# Redesigning an antibody Fv against Brucella anthropi adenylate kinase

The starting design is an antibody Fv, a pair of heavy-chain and light-chain variable domains, with no well-defined way of sitting on its target. That target is adenylate kinase from Brucella anthropi, an enzyme that transfers phosphate between adenine nucleotides. Every structure and binding outcome here is computed, and none has been measured.

Target sequence: MRLILLGPPGAGKGTQAGLLTKKHGIPQLSTGDMLRAAVAQQSEIGKRAKAVMDAGQLVSDEIVNQIVSERIDAPDCANGFILDGYPRTVPQAQALGTMLAGKGLKLDAVIELKVDENALVKRMESRVAETIAKGGQVRSDDNPEAFRKRLVEYREKTSPLSSYYAGTGELRVINGMAPVEEVTAEIERILVPA

Starting design: VH: EVQLQQSGAELVRAGSSVKMSCKASGYTFTNYVMNWVKQRPGQGLEWIGYIFPKVDLIKYNEKFKGKTTLTVDKSSSTAYMQLRSLTSEDSAVYFCAREGGRGVAGSLAYWGQGTTLTVSS VL: DISMTQGTSSLSARLGDRVTISCRASQDVYNILNWYQQKPDGTVSLLIYYTKKLASGVPSRFSGSGSGTDYSLTISTLEQEDIATYFCQQFIYVPPTFGGGTKLEIK

The predicted pose of the binder on its target:
Amino acid sequence: MRLILLGPPGAGKGTQAGLLTKKHGIPQLSTGDMLRAAVAQQSEIGKRAKAVMDAGQLVSDEIVNQIVSERIDAPDCANGFILDGYPRTVPQAQALGTMLAGKGLKLDAVIELKVDENALVKRMESRVAETIAKGGQVRSDDNPEAFRKRLVEYREKTSPLSSYYAGTGELRVINGMAPVEEVTAEIERILVPA
Amino acid sequence: EVQLQQSGAELVRAGSSVKMSCKASGYTFTNYVMNWVKQRPGQGLEWIGYIFPKVDLIKYNEKFKGKTTLTVDKSSSTAYMQLRSLTSEDSAVYFCAREGGRGVAGSLAYWGQGTTLTVSS
Amino acid sequence: DISMTQGTSSLSARLGDRVTISCRASQDVYNILNWYQQKPDGTVSLLIYYTKKLASGVPSRFSGSGSGTDYSLTISTLEQEDIATYFCQQFIYVPPTFGGGTKLEIK
């Protein structure tokens, strides 16, 4: 079972990833965690990544793709995995497709949790109003305006990726606003045997 | 071989209810999503809803909430659709259709033969 | 709801002709689009899923294409058994919605 989860802040992506990893015995793979692990293990690719970061440079797609390639070969990925935060670009998605094909593997689905952005902002506004009414303070990064900006940025960065996976036939869109149990059931619907 | 056998044609009076069946064979009934589709002449096809017996999930098209109840009998591998408060607008052919599995989920891969409902005043 | 428009409700063609049936969605459906065939006896079957993937047992003379809002079904060489009504359907958004259908006849 090999999945990509896509979803903006507030979509419940982390909740669904946790339920799927527990139910299916597969790891959730984040780019940051994979990078940190490669660096800590002092693998050849981890040493290259550390050198680039120590020089104040961004880690290239070549390095990230190699870290992902090595990570999915680990024994705990034998039954599959959930990718989170990778791919983030169409070139990375293409590299992943080539990488998996070279290993005799394929994605089972790319699942996008669709949200009502206005409804999510309204939920944040209600929580902010409740916090103020109780005498609390609103953090600058948790306010509705900052949250709306992050939603717009997420949509703009992810739209080409969603279009790419729609073109490959791997994209599945689920209502991320539904109750947790319904979202989980919709994901299981996508994963029924062929 | 997957087969969906629907119940026979119905002639019913306006204001009454009807319950039609879709008996499934050739697969593990509870593992797949069963959909219902309405077809009126000149109106095309309308999705009514689905039932996923494995997780007891039911979804309705908002247009059919309150009109329609979807149920299953897992022991007989049979899906049911009940229509209530019938009017002439409910006169149509009704199909059950099973979704395909992984890779084709959401696509209606297997269709029943249809049940014709005629509502008389 | 996403409206699906098939611009031609009826189409006549000769045996052996190349036939194209169009379908337009009211917004991007991300290639998550099916084609169904309904024979004159009322039998419905899946022809194409995800814009271009042939369902099991479908002859290779059928093909699908499109992206964004514009999609089409093509029959490369029309045969007698292809007399039917053809429906497109998007299934990325709930409710899944169908086009009005295109009835194909042999002239």

Residues are numbered sequentially along each chain, not by an antibody scheme. Each variant is made from the parent, meaning the best design so far.

1. Heavy-chain Y50F/R102K/A105E removes a hydroxyl in CDR-H2 and, in CDR-H3, swaps one positive side chain for another and adds an acid. With the parent's position uncertain, the old residues have no assignable partners. The variant is a poorer predicted binder. It also lacks a reliable pose, so contacts cannot explain the decline.

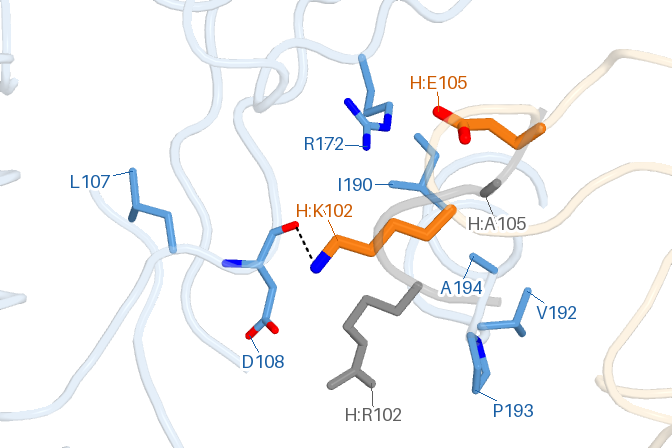
Heavy-chain R102K/A105E near target Asp108, Arg172 and Val192, with old side chains in gray, new ones in orange and target residues in blue. The close-ups each come from a single predicted structure, whose polar contacts are dashed; the text counts only contacts that most of the models share.

2. Heavy-chain N31K/Y50F/G103F combines the same hydroxyl removal with a positive charge in CDR-H1 and a ring in place of a CDR-H3 glycine. What the old residues touch is again unknown. Computed binding goes down. No dependable interface emerges, and although both variants so far share Y50F, neither tests it alone.

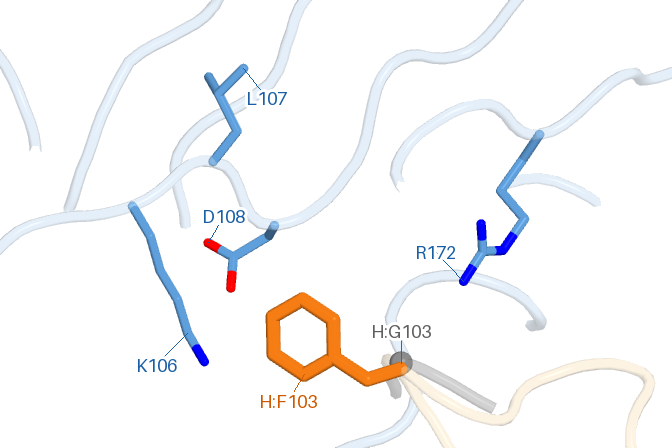
Heavy-chain G103F with target Lys106, Leu107, Asp108 and Arg172.

3. Heavy-chain G106E puts an acid in CDR-H3, while light-chain Y30F takes a hydroxyl from CDR-L1. Neither old residue has an established contact. The calculation disfavors the pair. The Fv still cannot be placed with confidence, which leaves the cause open and the starting design as the parent.

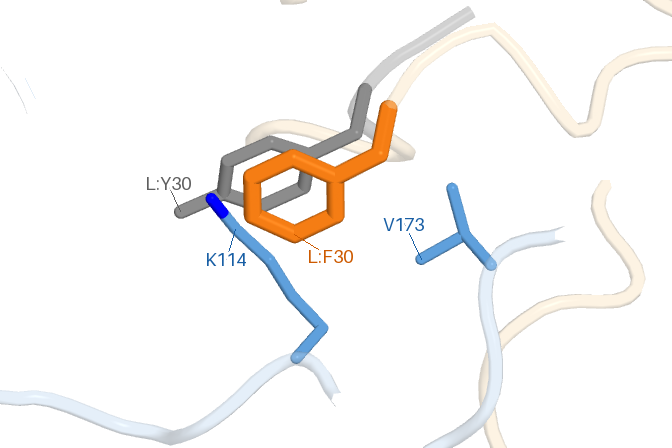
Light-chain Y30F with target Lys114 and Val173, the old binder laid onto the new pose.

4. Heavy-chain N31L/L57F makes a polar CDR-H1 position hydrophobic and turns a CDR-H2 leucine into an aromatic residue, both at sites with no known partners. Predicted affinity is far higher, and this becomes the parent. The Fv now has a defined pose, in which heavy-chain Phe57 lies against Glu181, Glu182 and Ala185 on the target's C-terminal helix and heavy-chain Leu31 just grazes target Val192. A small alanine can leave room on a helix for a ring to settle against the carbon stems of neighboring glutamates. That makes L57F the likelier contributor, though the substitutions are not separated.

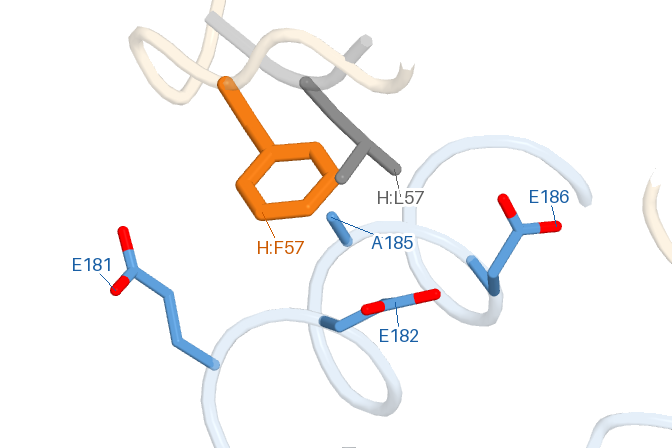
Heavy-chain L57F with target Glu181, Glu182, Ala185 and Glu186.

5. Heavy-chain V33Q/F57R replaces the valine resting against target Arg189 and the ring lying on target Glu181, Glu182 and Ala185. The result is expected to be a much weaker binder, and the defined pose is lost. Arginine near glutamates looks attractive on paper, but exposed charge pairing may not repay the loss of packing. The longer, polar glutamine could equally be at fault.

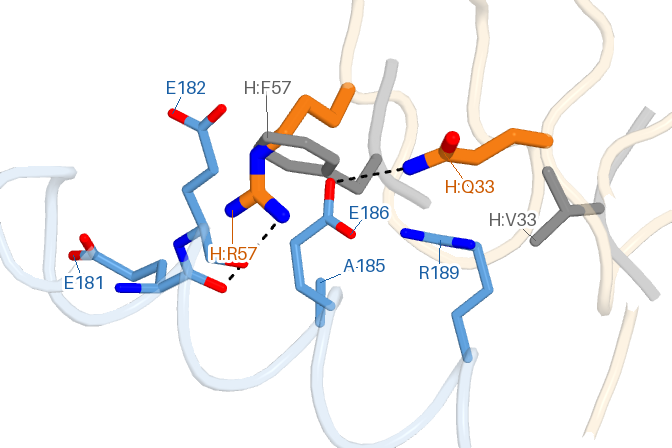
Heavy-chain V33Q/F57R with target Glu181, Glu182, Ala185 and Arg189.

6. Heavy-chain G101P comes with light-chain I92T/P96F in CDR-L3. In the parent, the glycine brushes target Val192 and Pro193, the isoleucine sits against target Val173, and the proline has no consistent partner. Computed binding goes up sharply, and all three substitutions carry forward. Heavy-chain Pro101 meets target Ala194, light-chain Thr92 keeps the Val173 contact, and light-chain Phe96 reaches target Arg189. Light-chain Tyr50 also engages target Gly169 and the Leu171 backbone, while some heavy-chain contacts with target Ile190 and Val192 drop away. Proline may stiffen CDR-H3, and aromatic rings make good neighbors for arginine, but the credit belongs to the set.

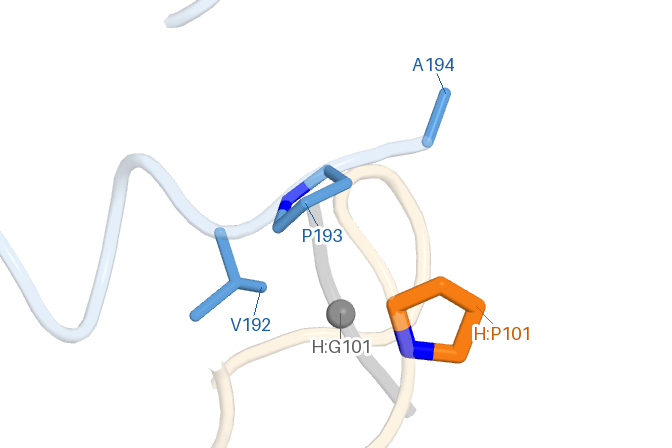
Heavy-chain G101P with target Val192, Pro193 and Ala194.

7. Heavy-chain V55I/F57L alters neighbors on the target helix: the valine touches Ala185 and Glu188, and the phenylalanine covers Glu181, Glu182 and Ala185. This variant is strongly disfavored by the calculation. Both new side chains contact only target Ala185, and heavy-chain Lys54 loses its salt bridge to target Glu188. Hydrophobic character alone seems insufficient here, since even conservative changes in shape can unsettle the loop's fit.

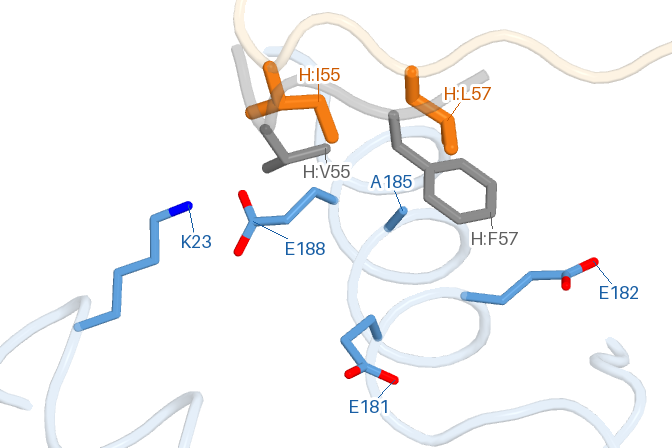
Heavy-chain V55I/F57L with target Glu181, Glu182, Ala185 and Glu188.

8. Heavy-chain A105G and light-chain Y50L both shrink a side chain. The alanine has a backbone hydrogen bond to target Arg172, and the tyrosine leans on target Gly169 while hydrogen bonding to the Leu171 backbone. Predicted affinity is essentially unchanged, so the parent stays. The replacements only skim Arg172 and Gly169, and the hydrogen bonds are gone. Those bonds may add little net benefit, as often happens when water can stand in for a partner.

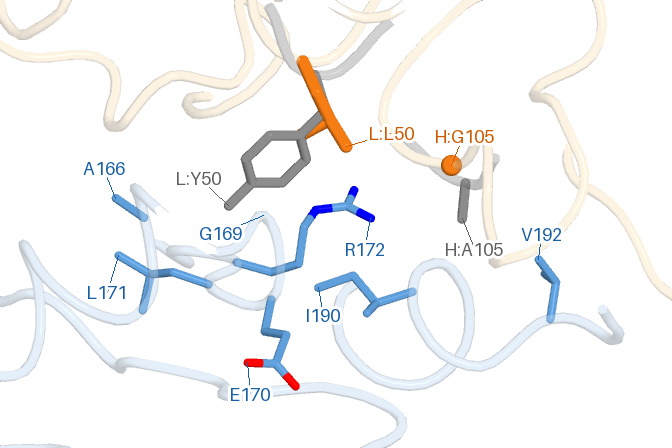
Light-chain Y50L and heavy-chain A105G with target Gly169, Leu171, Arg172 and Ile190.

9. Heavy-chain V33Y/F52W enlarges the valine beside target Arg189 and the phenylalanine that spans target Glu188 and Arg189. It is a far poorer predicted binder, with no trustworthy pose to inspect. Crowding around Arg189 is a reasonable guess, and either larger ring could cause it.

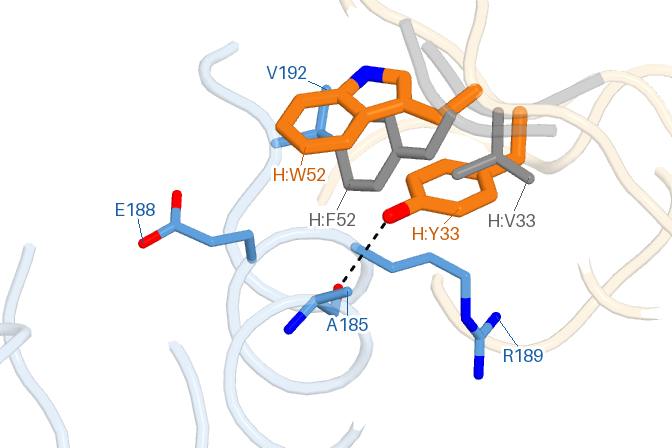
Heavy-chain V33Y/F52W with target Ala185, Glu188, Arg189 and Val192.

10. Heavy-chain V33E puts an acid where valine touches target Arg189. Alongside it, light-chain Y30V/N31W replaces a tyrosine that hydrogen bonds to target Lys114 and lies against Lys114, Leu171 and Val173, and an asparagine that bonds to the target's Ala166 backbone. Computed binding falls steeply, and the Fv's placement becomes uncertain. The CDR-L1 changes could be responsible. Still, glutamine, tyrosine and glutamate at heavy-chain position 33 have each accompanied a lost pose, suggesting that the site suits something small and nonpolar.

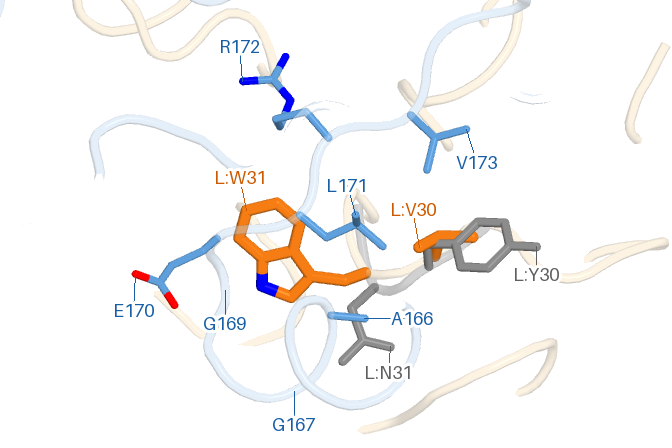
Light-chain Y30V/N31W with target Ala166, Leu171 and Val173, the variant laid onto the parent's pose.

11. Heavy-chain F57N/A105D exchanges the ring on target Glu181, Glu182 and Ala185 for a small amide, and the alanine bonded to target Arg172 for an acid. Predicted affinity is much lower. Heavy-chain Asn57 hardly reaches Ala185, and heavy-chain Asp105 grazes Arg172 without forming a salt bridge. The bridge from heavy-chain Lys54 to target Glu188 disappears too, as in variant 7, which fits the idea that the ring helps seat all of CDR-H2.

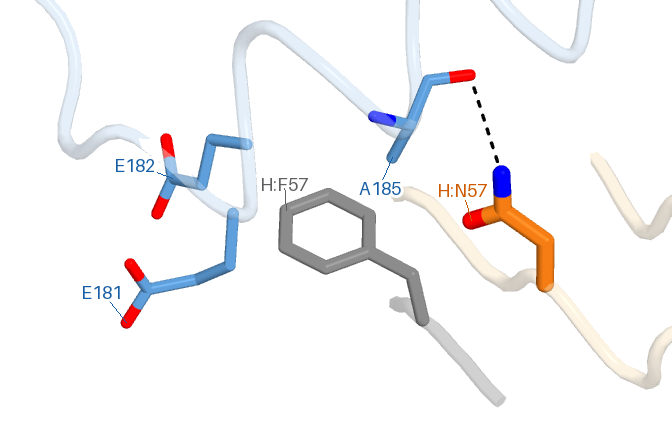
Heavy-chain F57N with target Glu181, Glu182 and Ala185.

12. Heavy-chain F52D/P101Y/R102I changes the ring on target Glu188 and Arg189, the proline on target Ala194, and a CDR-H3 arginine. That arginine forms a salt bridge with target Asp108 and hydrogen bonds to the target backbone from Leu191 to Pro193. The calculation heavily disfavors the variant, and no clear pose remains. An acid next to Glu188, a looser loop and the loss of the arginine's bonds are all plausible causes that cannot be told apart.

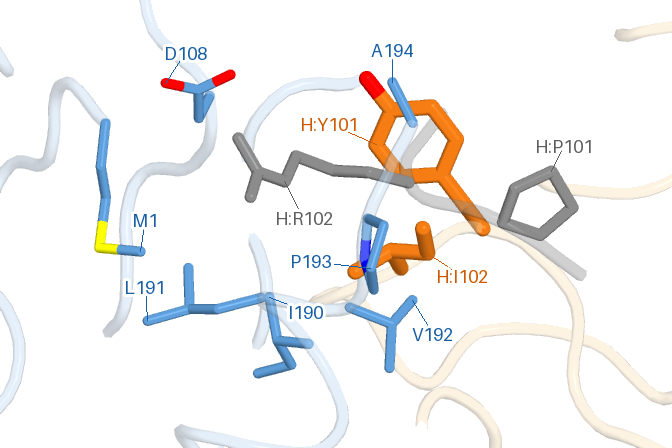
Heavy-chain P101Y/R102I with target Asp108 and Leu191 through Ala194, the variant laid onto the parent's pose.

13. Heavy-chain L31I/F57L is paired with light-chain Y93P. The old leucine lightly touches target Val192 and Pro193, the phenylalanine covers the patch around target Ala185, and the tyrosine rests on target Val173. This is expected to be a weaker binder. Heavy-chain Leu57 keeps target Glu182 and Ala185 but misses Glu181, while heavy-chain Ile31 and light-chain Pro93 make only glancing contacts. Thinner packing probably outweighs the gains elsewhere, which include a hydrogen bond from heavy-chain Tyr50 to target Arg189.

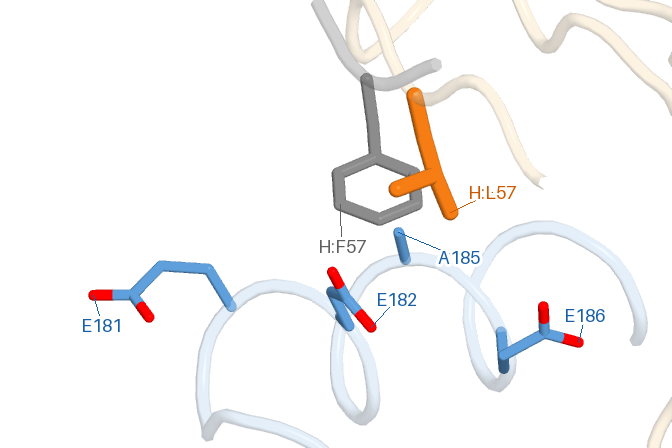
Heavy-chain F57L with target Glu181, Glu182, Ala185 and Glu186.

14. Heavy-chain R102K replaces the arginine linking target Asp108 to the target's tail, and light-chain N31Y/T92A changes the residues on target Ala166 and Val173. Computed binding holds about level, and the parent is retained. Heavy-chain Lys102 merely brushes target Ala194, light-chain Tyr31 stays against Ala166, and light-chain Ala92 has little contact with Val173. Meanwhile, light-chain Tyr93 spreads onto target Lys114, Ile174 and Asn175. Either this extra packing compensates, or the arginine's network matters less than it appears to.

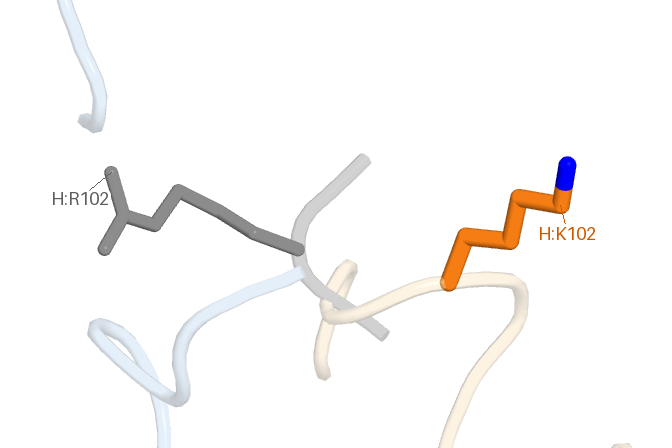
Heavy-chain R102K, the old binder laid onto the new pose, with no target residue close enough to draw.

15. Heavy-chain G103R and light-chain F91E/V94P introduce opposite charges and a proline. The glycine has no regular partner, the phenylalanine only grazes target Arg189, and the valine skims target Glu186. The variant is a better predicted binder and becomes the parent. Heavy-chain Arg103 forms a salt bridge with target Asp108 and a hydrogen bond to the Leu107 backbone, despite lying against the like-charged target Lys106. Light-chain Glu91 makes a salt bridge and a backbone hydrogen bond with target Arg189, while light-chain Pro94 stays peripheral. The new charge pairs are the likely source of the gain, though their shares are unknown.

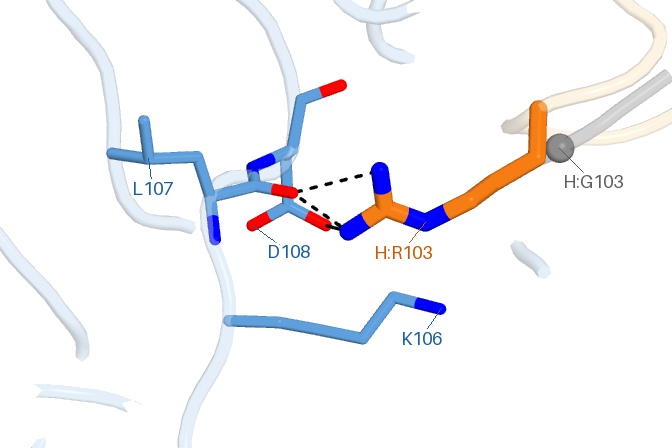
Heavy-chain G103R with target Lys106, Leu107 and Asp108.

16. Heavy-chain Y50F/R102W is combined with light-chain F96W. The old tyrosine hydrogen bonds to target Glu186 and, like the light-chain phenylalanine, flanks target Arg189; the old arginine holds target Asp108 and the tail backbone. Predicted affinity is lower. Heavy-chain Phe50 and light-chain Trp96 still touch Arg189, but the Glu186 bond is gone. Heavy-chain Trp102 lies against target Asp108, Ala109, Arg172 and Ile190 and makes backbone hydrogen bonds, yet cannot supply the salt bridge. Packing on target Pro193 and Glu181 is also lost, so the added bulk may shift the Fv as well as cost it polar contacts.

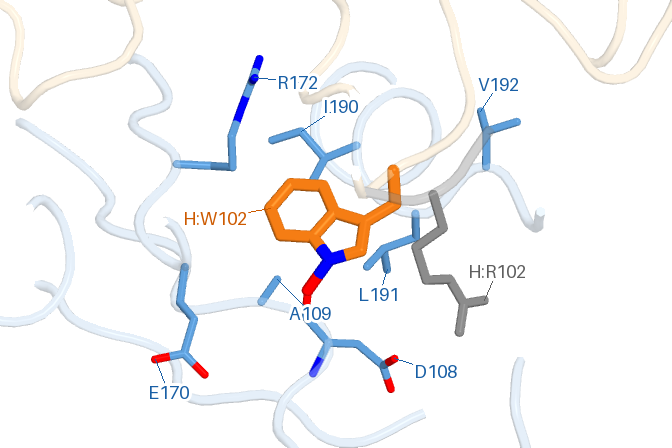
Heavy-chain R102W with target Asp108, Ala109, Arg172 and Ile190.

17. Light-chain I32F/Y93N/P94Y changes an isoleucine against target Arg172, a tyrosine against target Val173 and Asn175, and a proline just reaching target Glu182 and Glu186. Computed binding drops a long way, and the pose is no longer dependable. With no contacts to read, the reason is conjecture: the new rings may not fit, or asparagine may not replace the tyrosine's packing.

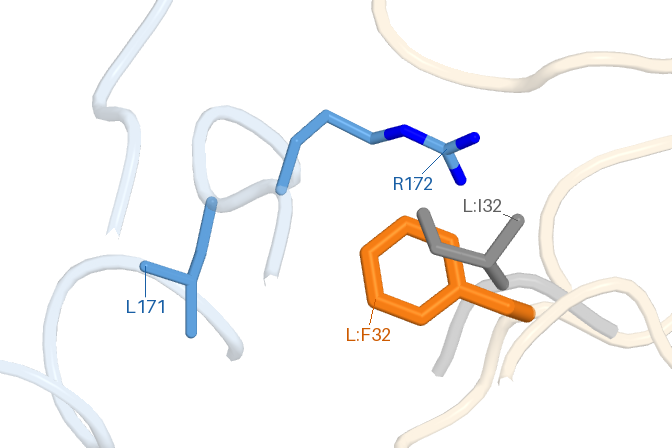
Light-chain I32F with target Leu171 and Arg172.

The best design overall is variant 15, a far better predicted binder than the start, with a confidently modelled interface. It carries heavy-chain N31L/L57F/G101P/G103R and light-chain F91E/I92T/V94P/P96F, accumulated through variants 4, 6 and 15.

Final design: VH: EVQLQQSGAELVRAGSSVKMSCKASGYTFTLYVMNWVKQRPGQGLEWIGYIFPKVDFIKYNEKFKGKTTLTVDKSSSTAYMQLRSLTSEDSAVYFCAREGPRRVAGSLAYWGQGTTLTVSS VL: DISMTQGTSSLSARLGDRVTISCRASQDVYNILNWYQQKPDGTVSLLIYYTKKLASGVPSRFSGSGSGTDYSLTISTLEQEDIATYFCQQETYPPFTFGGGTKLEIK

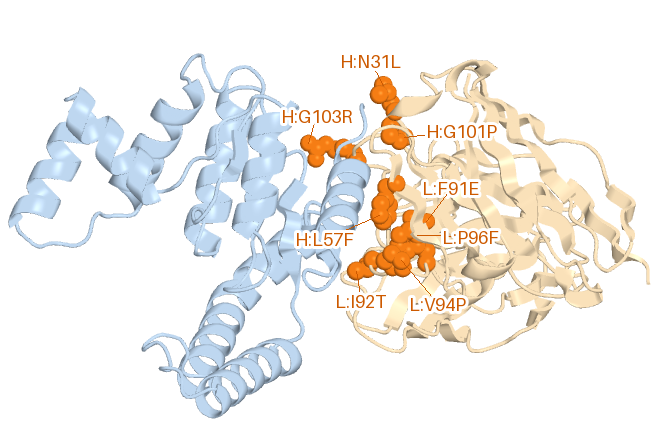
The whole final complex, with the target in pale blue, the binder in pale orange and side chains that differ from the start as orange spheres.

The predictions favor a binder that fits closely along the target's C-terminal helix. Heavy-chain position 57 is best served by phenylalanine over target Glu181, Glu182 and Ala185; every variant replacing it with leucine, asparagine or arginine is disfavored, although each carries other substitutions. Beside it, heavy-chain Val55 adds compact packing, and heavy-chain Lys54 and Lys59 pair with target Glu188 and Glu182. Target Arg189 is the hub, surrounded by aromatic rings (heavy-chain Tyr50 and Phe52, light-chain Phe96), acids (heavy-chain Glu99, light-chain Glu91) and the small heavy-chain Val33.

Around that core, the favored design places heavy-chain Pro101 against the target's tail and heavy-chain Arg102 and Arg103 at target Asp108. Light-chain Tyr30, Ile32 and Tyr93 provide aromatic and aliphatic cover for the target strand around Arg172 and Val173. There appears to be more freedom at light-chain positions 31, 50 and 92, and for glycine at heavy-chain 105 or lysine at heavy-chain 102.

The predictions argue against large or polar residues at heavy-chain position 33, extra bulk around target Arg189, and removing the rings at heavy-chain 52 and 57 or light-chain 30 and 93, with the caution that all these lessons come from combined substitutions. An opposite charge nearby is not enough reason to give up a well-packed side chain. The added charges that the calculation favors sit where the old residue was making little contact and the new one can reach a partner.